The target is the CXXC motif containing zinc binding protein from Amniota.

Target sequence: MGKIALQLKATLENVTNLRPVGEDFRWYLKMKCGNCGEISEKWQYIRLMDSVALKGGRGSASMVQKCKLCARENSIDILSSTIKAYNAEDNEKFKTIVEFECRGLEPVDFQPQDWTDYDEKAQESVGIFEVTHQFVKC

Starting minibinder sequence: MRRFLFRVGDQERVVEAEDEMPNIIEAEIDGRLPAAVLPNRTDGRFTPLPSFTADADAEITLEEID

The two are predicted to dock like this:
Amino acid sequence: MGKIALQLKATLENVTNLRPVGEDFRWYLKMKCGNCGEISEKWQYIRLMDSVALKGGRGSASMVQKCKLCARENSIDILSSTIKAYNAEDNEKFKTIVEFECRGLEPVDFQPQDWTDYDEKAQESVGIFEVTHQFVKC
Amino acid sequence: MRRFLFRVGDQERVVEAEDEMPNIIEAEIDGRLPAAVLPNRTDGRFTPLPSFTADADAEITLEEID
């Protein structure tokens, strides 16, 4: 049980204040079961608008999933108050853009393609490219 | 090819995607807010024009069209 931060690093050209829009924004992740280490074969996504009640009236999570190998019931929740913009002063540095409350589901990969907006072949003064990520326990 | 109507305030454009509804990323471009950036998996780009500006509270929507 604990928080995991997703950090983004991007090269920005004449762009700032980069942030996701909408409660239906899909955070594409690959997940690991914290009990047995089983890693999902396919990309999964979670959204702010998705809410699953936790047992015992302990609130909700973005996703609840029973591990198909060890049968442990795991959950992950998007901490909406932690969603932050990636700004020009963050350029080419890792910055936390979202945190997850993880109860057995650990994100291990992030699909960053939605965050890129520039092809080097197209000569433009505006762009979001060389996007990378990392996960940090916090 | 799926088609979507992308709106920012009273501005709109049609965008296309292969398999899934695009995520929307908001950004400030050339000091103007809000501007919206639709990420593209290939060679897509976003080029805001000076006339593509909106108030900070402008509604941003993306809806599939036939």
């Amino acid at each position: 049980m604990g928080k995991i931060a997703l950090q983004l690093k991007a090269t920005l050209e004449n762009v700032t204040n980069l942030r996701p829009v909408g409660e239906d924004f899909r955070w594409y992740l690959k997940m690991k079961c914290g009990n047995c280490g089983e890693i999902s074969e396919k990309w999964q996504y979670i959204r702010l608008m998705d809410s699953v009640a936790l047992k015992g009236g302990r609130g909700s999570a973005s996703m609840v999933q029973k591990c198909k190998l060890c049968a442990r019931e795991n959950s992950i929740d998007i901490l909406s108050s932690t969603i932050k913009a990636y700004n020009a002063e963050d350029n080419e540095k890792f910055k936390t853009i979202v945190e997850f409350e993880c109860r057995g589901l650990e994100p291990v990969d992030f699909q960053p393609q939605d965050w890129t907006d520039y092809d080097e072949k197209a000569q433009e003064s505006v762009g979001i490219f060389e996007v990378t990520h990392q996960f940090v326990k916090c | 090819m799926r088609r979507f109507l992308f709106r920012v305030g009273d501005q709109e454009r049609v965008v296309e995607a292969e398999d899934e509804m695009p995520n929307i990323i908001e950004a400030e471009i050339d000091g103007r807010l809000p501007a919206a950036v639709l990420p593209n998996r290939t060679d897509g780009r976003f080029t805001p024009l000076p006339s593509f500006t909106a108030d900070a509270d402008a509604e941003i929507t993306l809806e599939e069209i036939d």

Every structure and outcome here reflects a computed view of the interface, not a laboratory measurement.

## Variant 1: E26A

Binder strand residue E26 pairs its backbone with target R19 and rests against target R19 and V21. Is predicted binding diminished in the E26A variant?

No, it is enhanced, and this becomes the running best. Alanine keeps both interactions with R19 but leaves V21. The binder shifts, bringing its L38 against target Q113. Backbone pairing, it seems, needs no long side chain here.

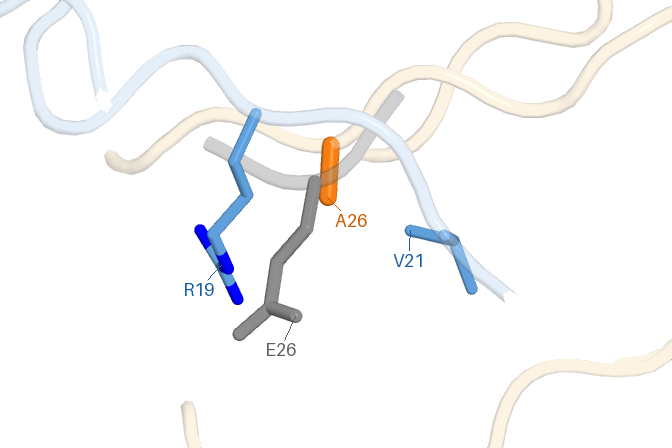
E26A beside target R19 and V21, with the old side chain gray, the new one orange and target residues blue. Dashes in these pictures mark polar contacts in a single prediction; the description keeps to bonds found in a majority of the models.

## Variant 2: I29V

Farther along that strand, binder I29 lies against target V126. Is the I29V variant predicted to be the better binder?

No, it is predicted to be comparable, and the running best stands. Valine still reaches V126, so isoleucine's extra carbon appears dispensable.

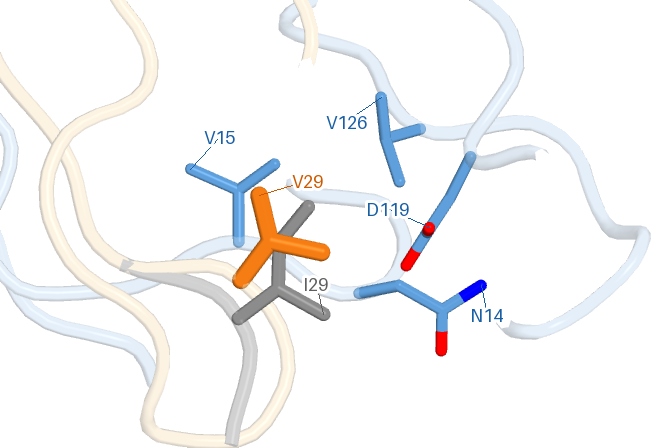
I29V among target N14, V15, D119 and V126.

## Variant 3: I24Y, E28Q, R41M

Binder I24 and E28 pair their backbones with target V21 and T16, respectively. E28 also hydrogen-bonds to target N17, while binder loop residue R41 grazes target Q111. Would I24Y, E28Q and R41M compromise the binder's hold?

Yes, the predicted hold weakens, and the replacements are dropped. The binder cannot be placed reliably, so there are no contacts to show which is responsible.

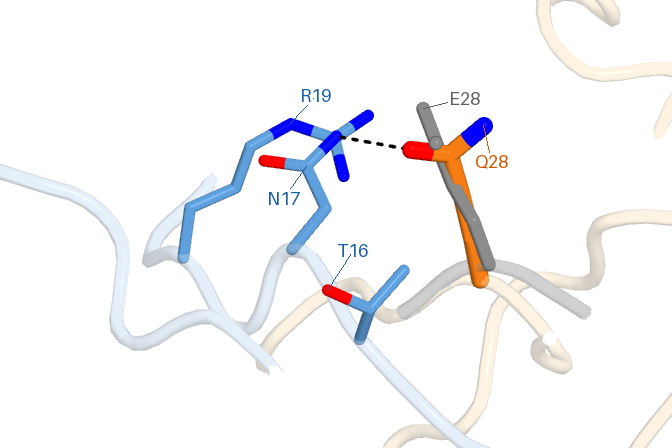
E28Q with target T16, N17 and R19.

## Variant 4: N23S, P34F, P48S

Binder strand residue N23 touches target F25 and R26 and hydrogen-bonds to the R26 backbone. On the binder's next strand P34 has no lasting contact, and its loop residue P48 brushes target T116. Would you expect N23S, P34F and P48S to help engagement?

Yes, they are predicted to help greatly, and all three enter the running best. Binder S23 keeps the hydrogen bond and the F25 contact, F34 meets target W115, and S48 stays peripheral. Phenylalanine plausibly covers the tryptophan and suits a strand better than proline, though no replacement can be credited alone.

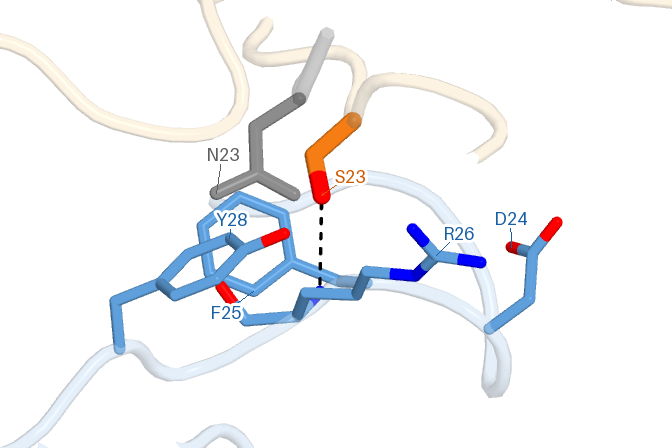
N23S near target D24, F25, R26 and Y28.

## Variant 5: E28R, S51K

Binder E28 pairs with target T16, and binder S51, on another strand, hydrogen-bonds to target D117. Can you tell whether E28R with S51K improves affinity?

Predicted affinity drops sharply, so neither is kept. Binder R28 retains the pairing but brings positive charge near target R19, K51 loses the D117 bond, and the binder shifts. Repulsion, the missing bond or both could be the cause.

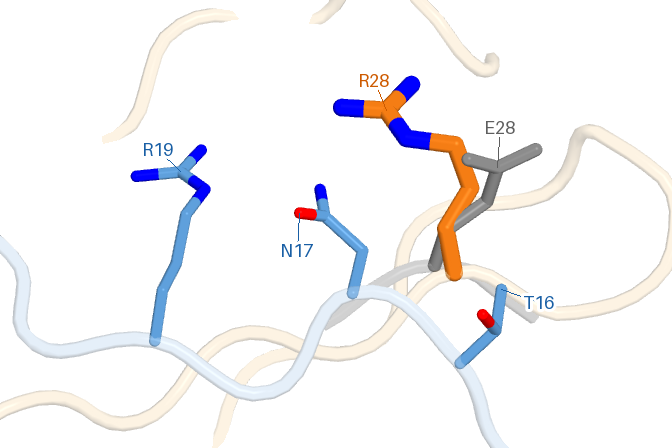
E28R alongside target T16, N17 and R19.

## Variant 6: S23T, F46R

Binder S23 hydrogen-bonds to the target R26 backbone, while binder loop residue F46 lies across target Q113, D114 and W115. Is predicted binding diminished with S23T and F46R?

Yes, it is diminished, and both are discarded. Binder T23 touches target F25 and R26 without the hydrogen bond, and R46 only skims target Q113 and D114. Losing that bond or the aromatic cover over W115 could account for the decline.

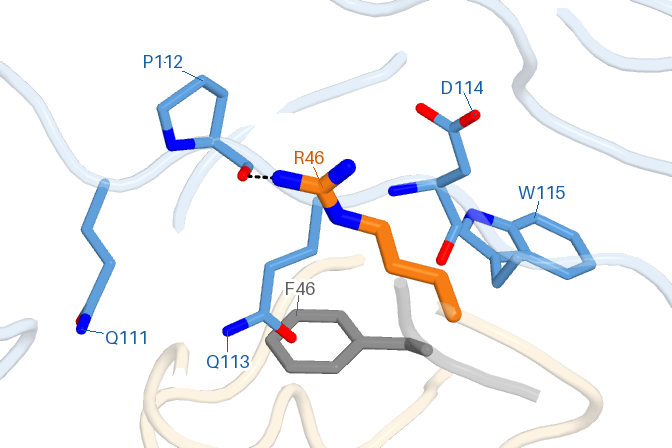
F46R beside the target stretch from Q111 to W115.

## Variant 7: I25V

Binder I25, midway along the pairing strand, presses against target L18. Is the I25V variant predicted to be the better binder?

No, it is predicted to be far worse, so isoleucine stays. Valine still touches L18, but the binder moves. Perhaps the shorter side chain underfills a hydrophobic space, although the contacts alone do not explain so large a loss.

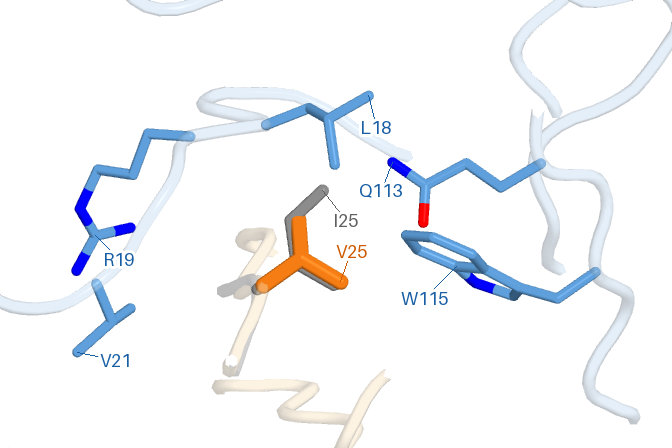
I25V amid target L18, R19, V21, Q113 and W115.

## Variant 8: I29V, G44H

Binder I29 now only grazes target N14 and V126, and binder loop residue G44 has no stable partner. Would I29V with G44H compromise the hold?

That is unlikely: the hold is predicted to tighten, and both join the running best. Binder V29 nestles against target V15 and V126, while binder D30 and R32 reach target A122 and K121. Binder H44 makes no lasting contact. This end of the strand may sit more snugly, but I29V was neutral in an earlier background, so the credit is uncertain.

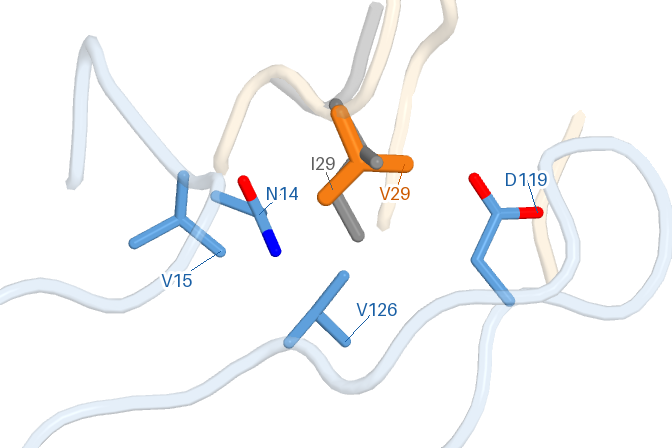
I29V with target N14, V15, D119 and V126.

## Variant 9: M21E, L38Y

Binder loop residue M21 hydrogen-bonds through its backbone to target R26, and binder strand residue L38 rests on target F25 and Q113. Would you expect M21E and L38Y to help engagement?

No, predicted engagement seems unaffected, and the running best is unchanged. Binder E21 forms a salt bridge with R26. Binder Y38 meets target P112 and W115 and bonds to the Q113 backbone, while binder N40 loses its bond to target Y28. Gains and losses may cancel.

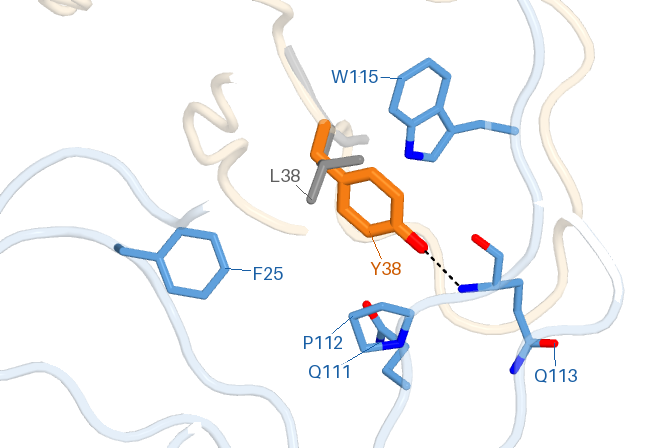
L38Y near target F25, Q111, P112, Q113 and W115.

## Variant 10: M21E

Binder M21 still offers its backbone to target R26. Can you tell whether M21E alone improves affinity?

Predicted affinity falls, and methionine remains. A salt bridge to R26 replaces the backbone bond, while binder V29 and D30 lose touch with target V15 and A122. An exposed charge pair competes with water and may not repay those losses.

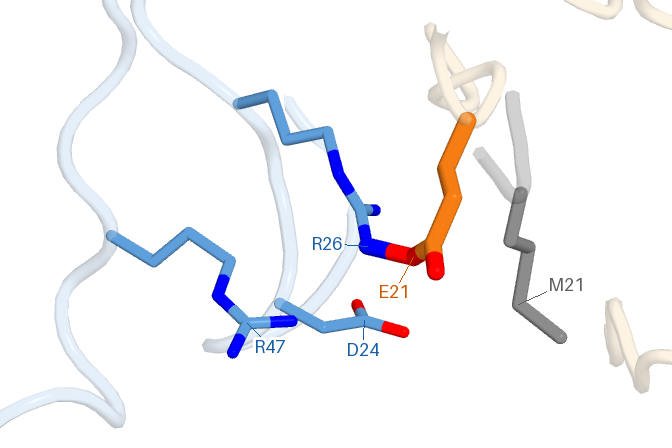
M21E beside target D24, R26 and R47.

## Variant 11: L38Y, H44G, T61S

Binder L38 touches target F25 and Q113, whereas binder H44 and strand residue T61 have no regular target partner. Is predicted binding diminished with L38Y, H44G and T61S?

Yes, it is diminished, and none is carried forward. Binder Y38 trades leucine's packing for a hydrogen bond to the target Q111 backbone, G44 brushes Q113, and S61 stays uninvolved. The lost packing is a plausible cause, but the three effects are entangled.

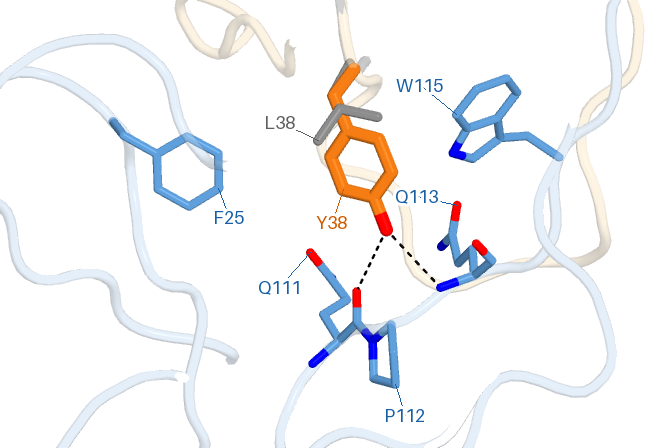
L38Y among target F25, Q111, P112, Q113 and W115.

## Variant 12: L38V, L49Q

Binder L38 spans target F25 and Q113, and binder loop residue L49 leans on target W115. Is the variant with L38V and L49Q predicted to be the better binder?

No, it is predicted to be much worse, and both leucines stay. Binder V38 reaches only Q113, and Q49 holds no stable contact. Each replacement withdraws a hydrophobic partner from a target aromatic ring, which probably underlies their joint cost.

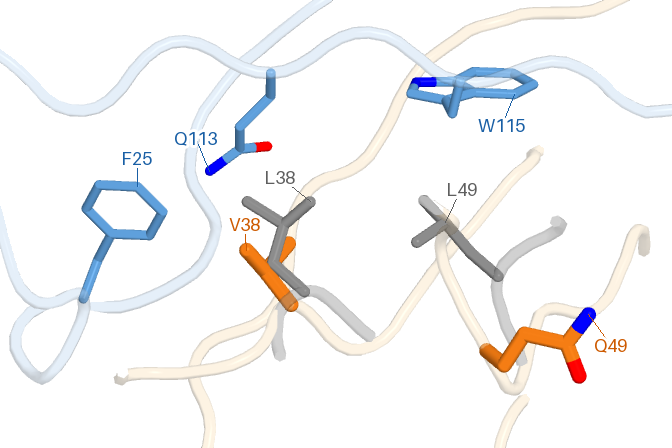
L38V and L49Q with target F25, Q113 and W115.

## Variant 13: L38Y

With binder L38 seated against target F25 and Q113, would L38Y by itself compromise the hold?

Yes, the hold is expected to loosen, so leucine is retained. Tyrosine keeps both contacts and adds a hydrogen bond to the target Q111 backbone, so the contacts do not explain the decline. The rigid ring may simply fit less comfortably.

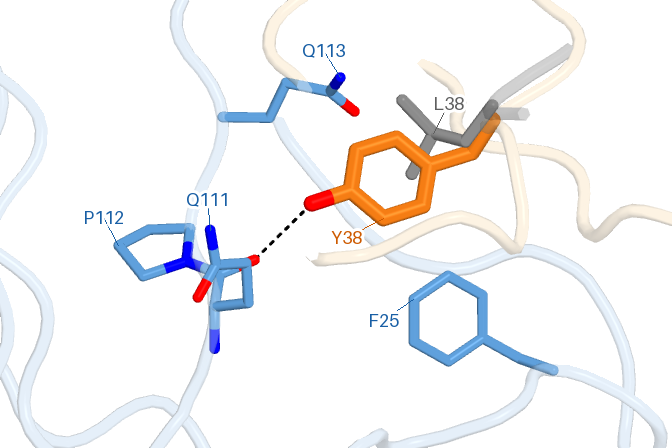
L38Y next to target F25, Q111, P112 and Q113.

## Variant 14: L38Y, T61S

Binder L38 contacts target F25 and Q113, while binder T61 has no steady role at the interface. Would you expect L38Y with T61S to help engagement?

No, they are predicted to hinder it severely, and both are rejected. Binder Y38 bonds to the target Q111 backbone and touches Q113 but leaves F25. S61 gains no partner. Since the loss exceeds that of L38Y alone, T61S may act indirectly, perhaps because serine favors strands less than threonine. Variant 11 carried both with a smaller loss, however, so context seems to matter.

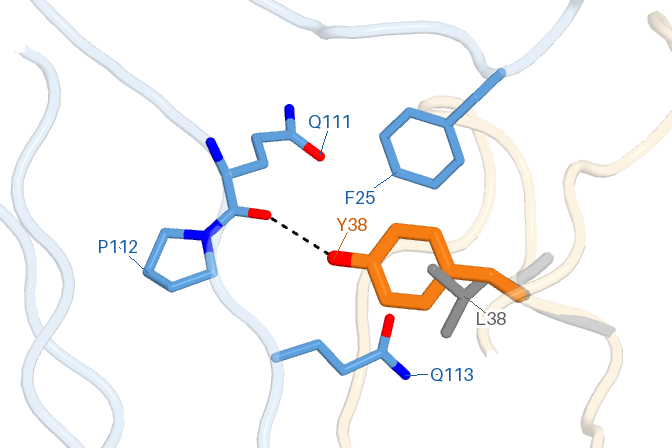
L38Y shown with target F25, Q111, P112 and Q113.

## Variant 15: E20L, S23W, T47A

Binder loop residue E20 hydrogen-bonds to target Y28 and touches target R26 and Y45. Binder S23 bonds to the R26 backbone, and binder T47 skims target T116 from a loop. Can you tell whether E20L, S23W and T47A improve affinity?

Predicted affinity drops steeply, leaving the running best in place. Binder L20 meets target Y28 and W43, binder W23 meets target F25 and Q111, and A47 remains marginal. Hydrogen bonds from binder positions 20, 21 and 23 vanish, and the added hydrophobic bulk apparently cannot compensate.

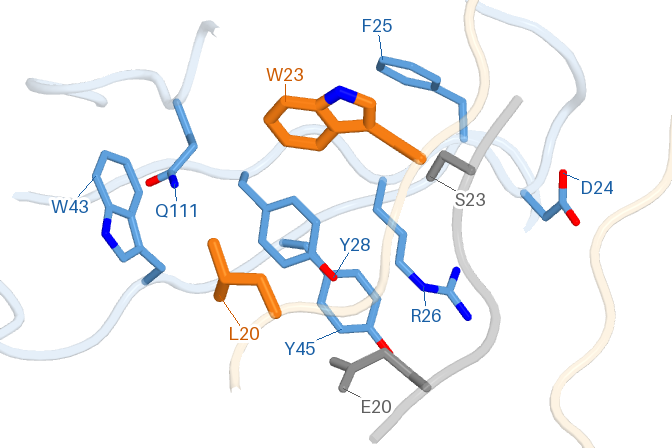
S23W and E20L among target F25, R26, Y28, W43, Y45 and Q111.

## Variant 16: F34M

Binder F34 covers target W115, D117 and V126. Is predicted binding diminished in the F34M variant?

No, it is about the same, and the running best keeps phenylalanine. Methionine retains W115 and V126, and binder A36 also reaches W115. A sizeable hydrophobic side chain seems sufficient here, even without a ring.

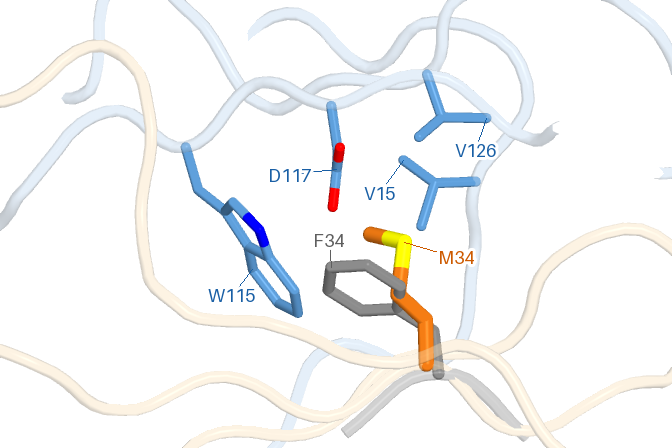
F34M beside target V15, W115, D117 and V126.

## Variant 17: P22I, F46W

Binder loop residue P22 grazes target R26, while binder F46 pairs its backbone with target D114 and rests on target W115. Is the variant with P22I and F46W predicted to be the better binder?

No, it is predicted to be worse and is set aside. Binder W46 adds hydrogen bonds to target Q113 and T116, and the binder I22 backbone bonds to R26. Yet binder M21 and N40 lose their bonds to target R26 and Y28, and binder L38 leaves target F25. The new contacts may displace more valuable ones.

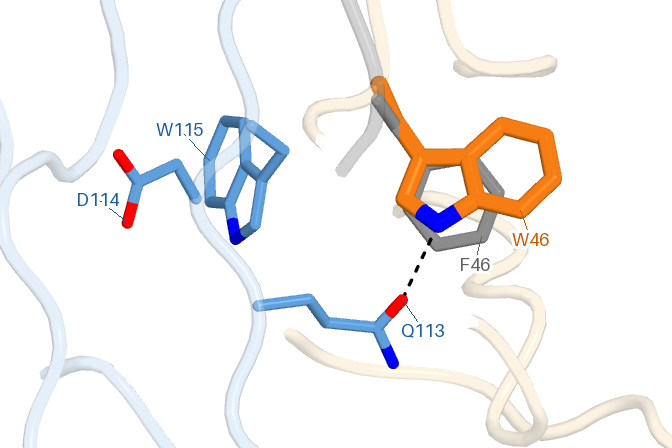
F46W with target Q113, D114 and W115.

## The resulting design

The overall best is variant 8, which carries N23S, E26A, I29V, P34F, G44H and P48S and is predicted to bind far better than the starting design.

Its sequence: MRRFLFRVGDQERVVEAEDEMPSIIAAEVDGRLFAAVLPNRTDHRFTSLPSFTADADAEITLEEID

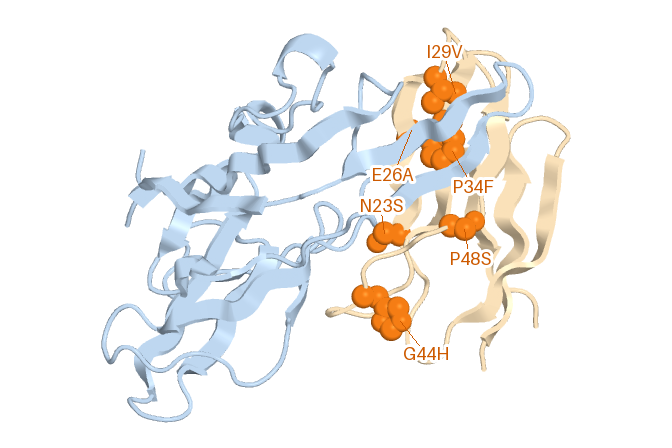
The whole final complex, with the target pale blue, the binder pale orange and side chains that differ from the start as orange spheres.

## What this target wants

The predictions favor a binder strand whose positions 24, 26 and 28 pair their backbones with target V21, R19 and T16. Along it, they favor alanine over glutamate at 26, isoleucine at 25 against target L18, and a compact hydrophobic residue at 29 near target V15 and V126.

They also favor hydrophobic cover for the target's aromatic rings. Binder F34, F46 and L49 surround target W115, with methionine an acceptable alternative at 34, and binder L38 meets target F25. Polar contacts complete the preferred interface: a small serine at binder 23 bonds to the target R26 backbone, binder E20 and N40 bond to target Y28, and binder S51 bonds to target D117.

The clearest things to avoid are I25V, M21E and L38Y as single replacements, each of which weakens predicted binding. Combined variants argue more tentatively against positive charge near target R19, polar residues at binder 46 and 49, and larger side chains at binder 23. Throughout, the predictions favor preserving backbone pairing and close hydrophobic fit over adding a salt bridge or hydrogen bond for its own sake.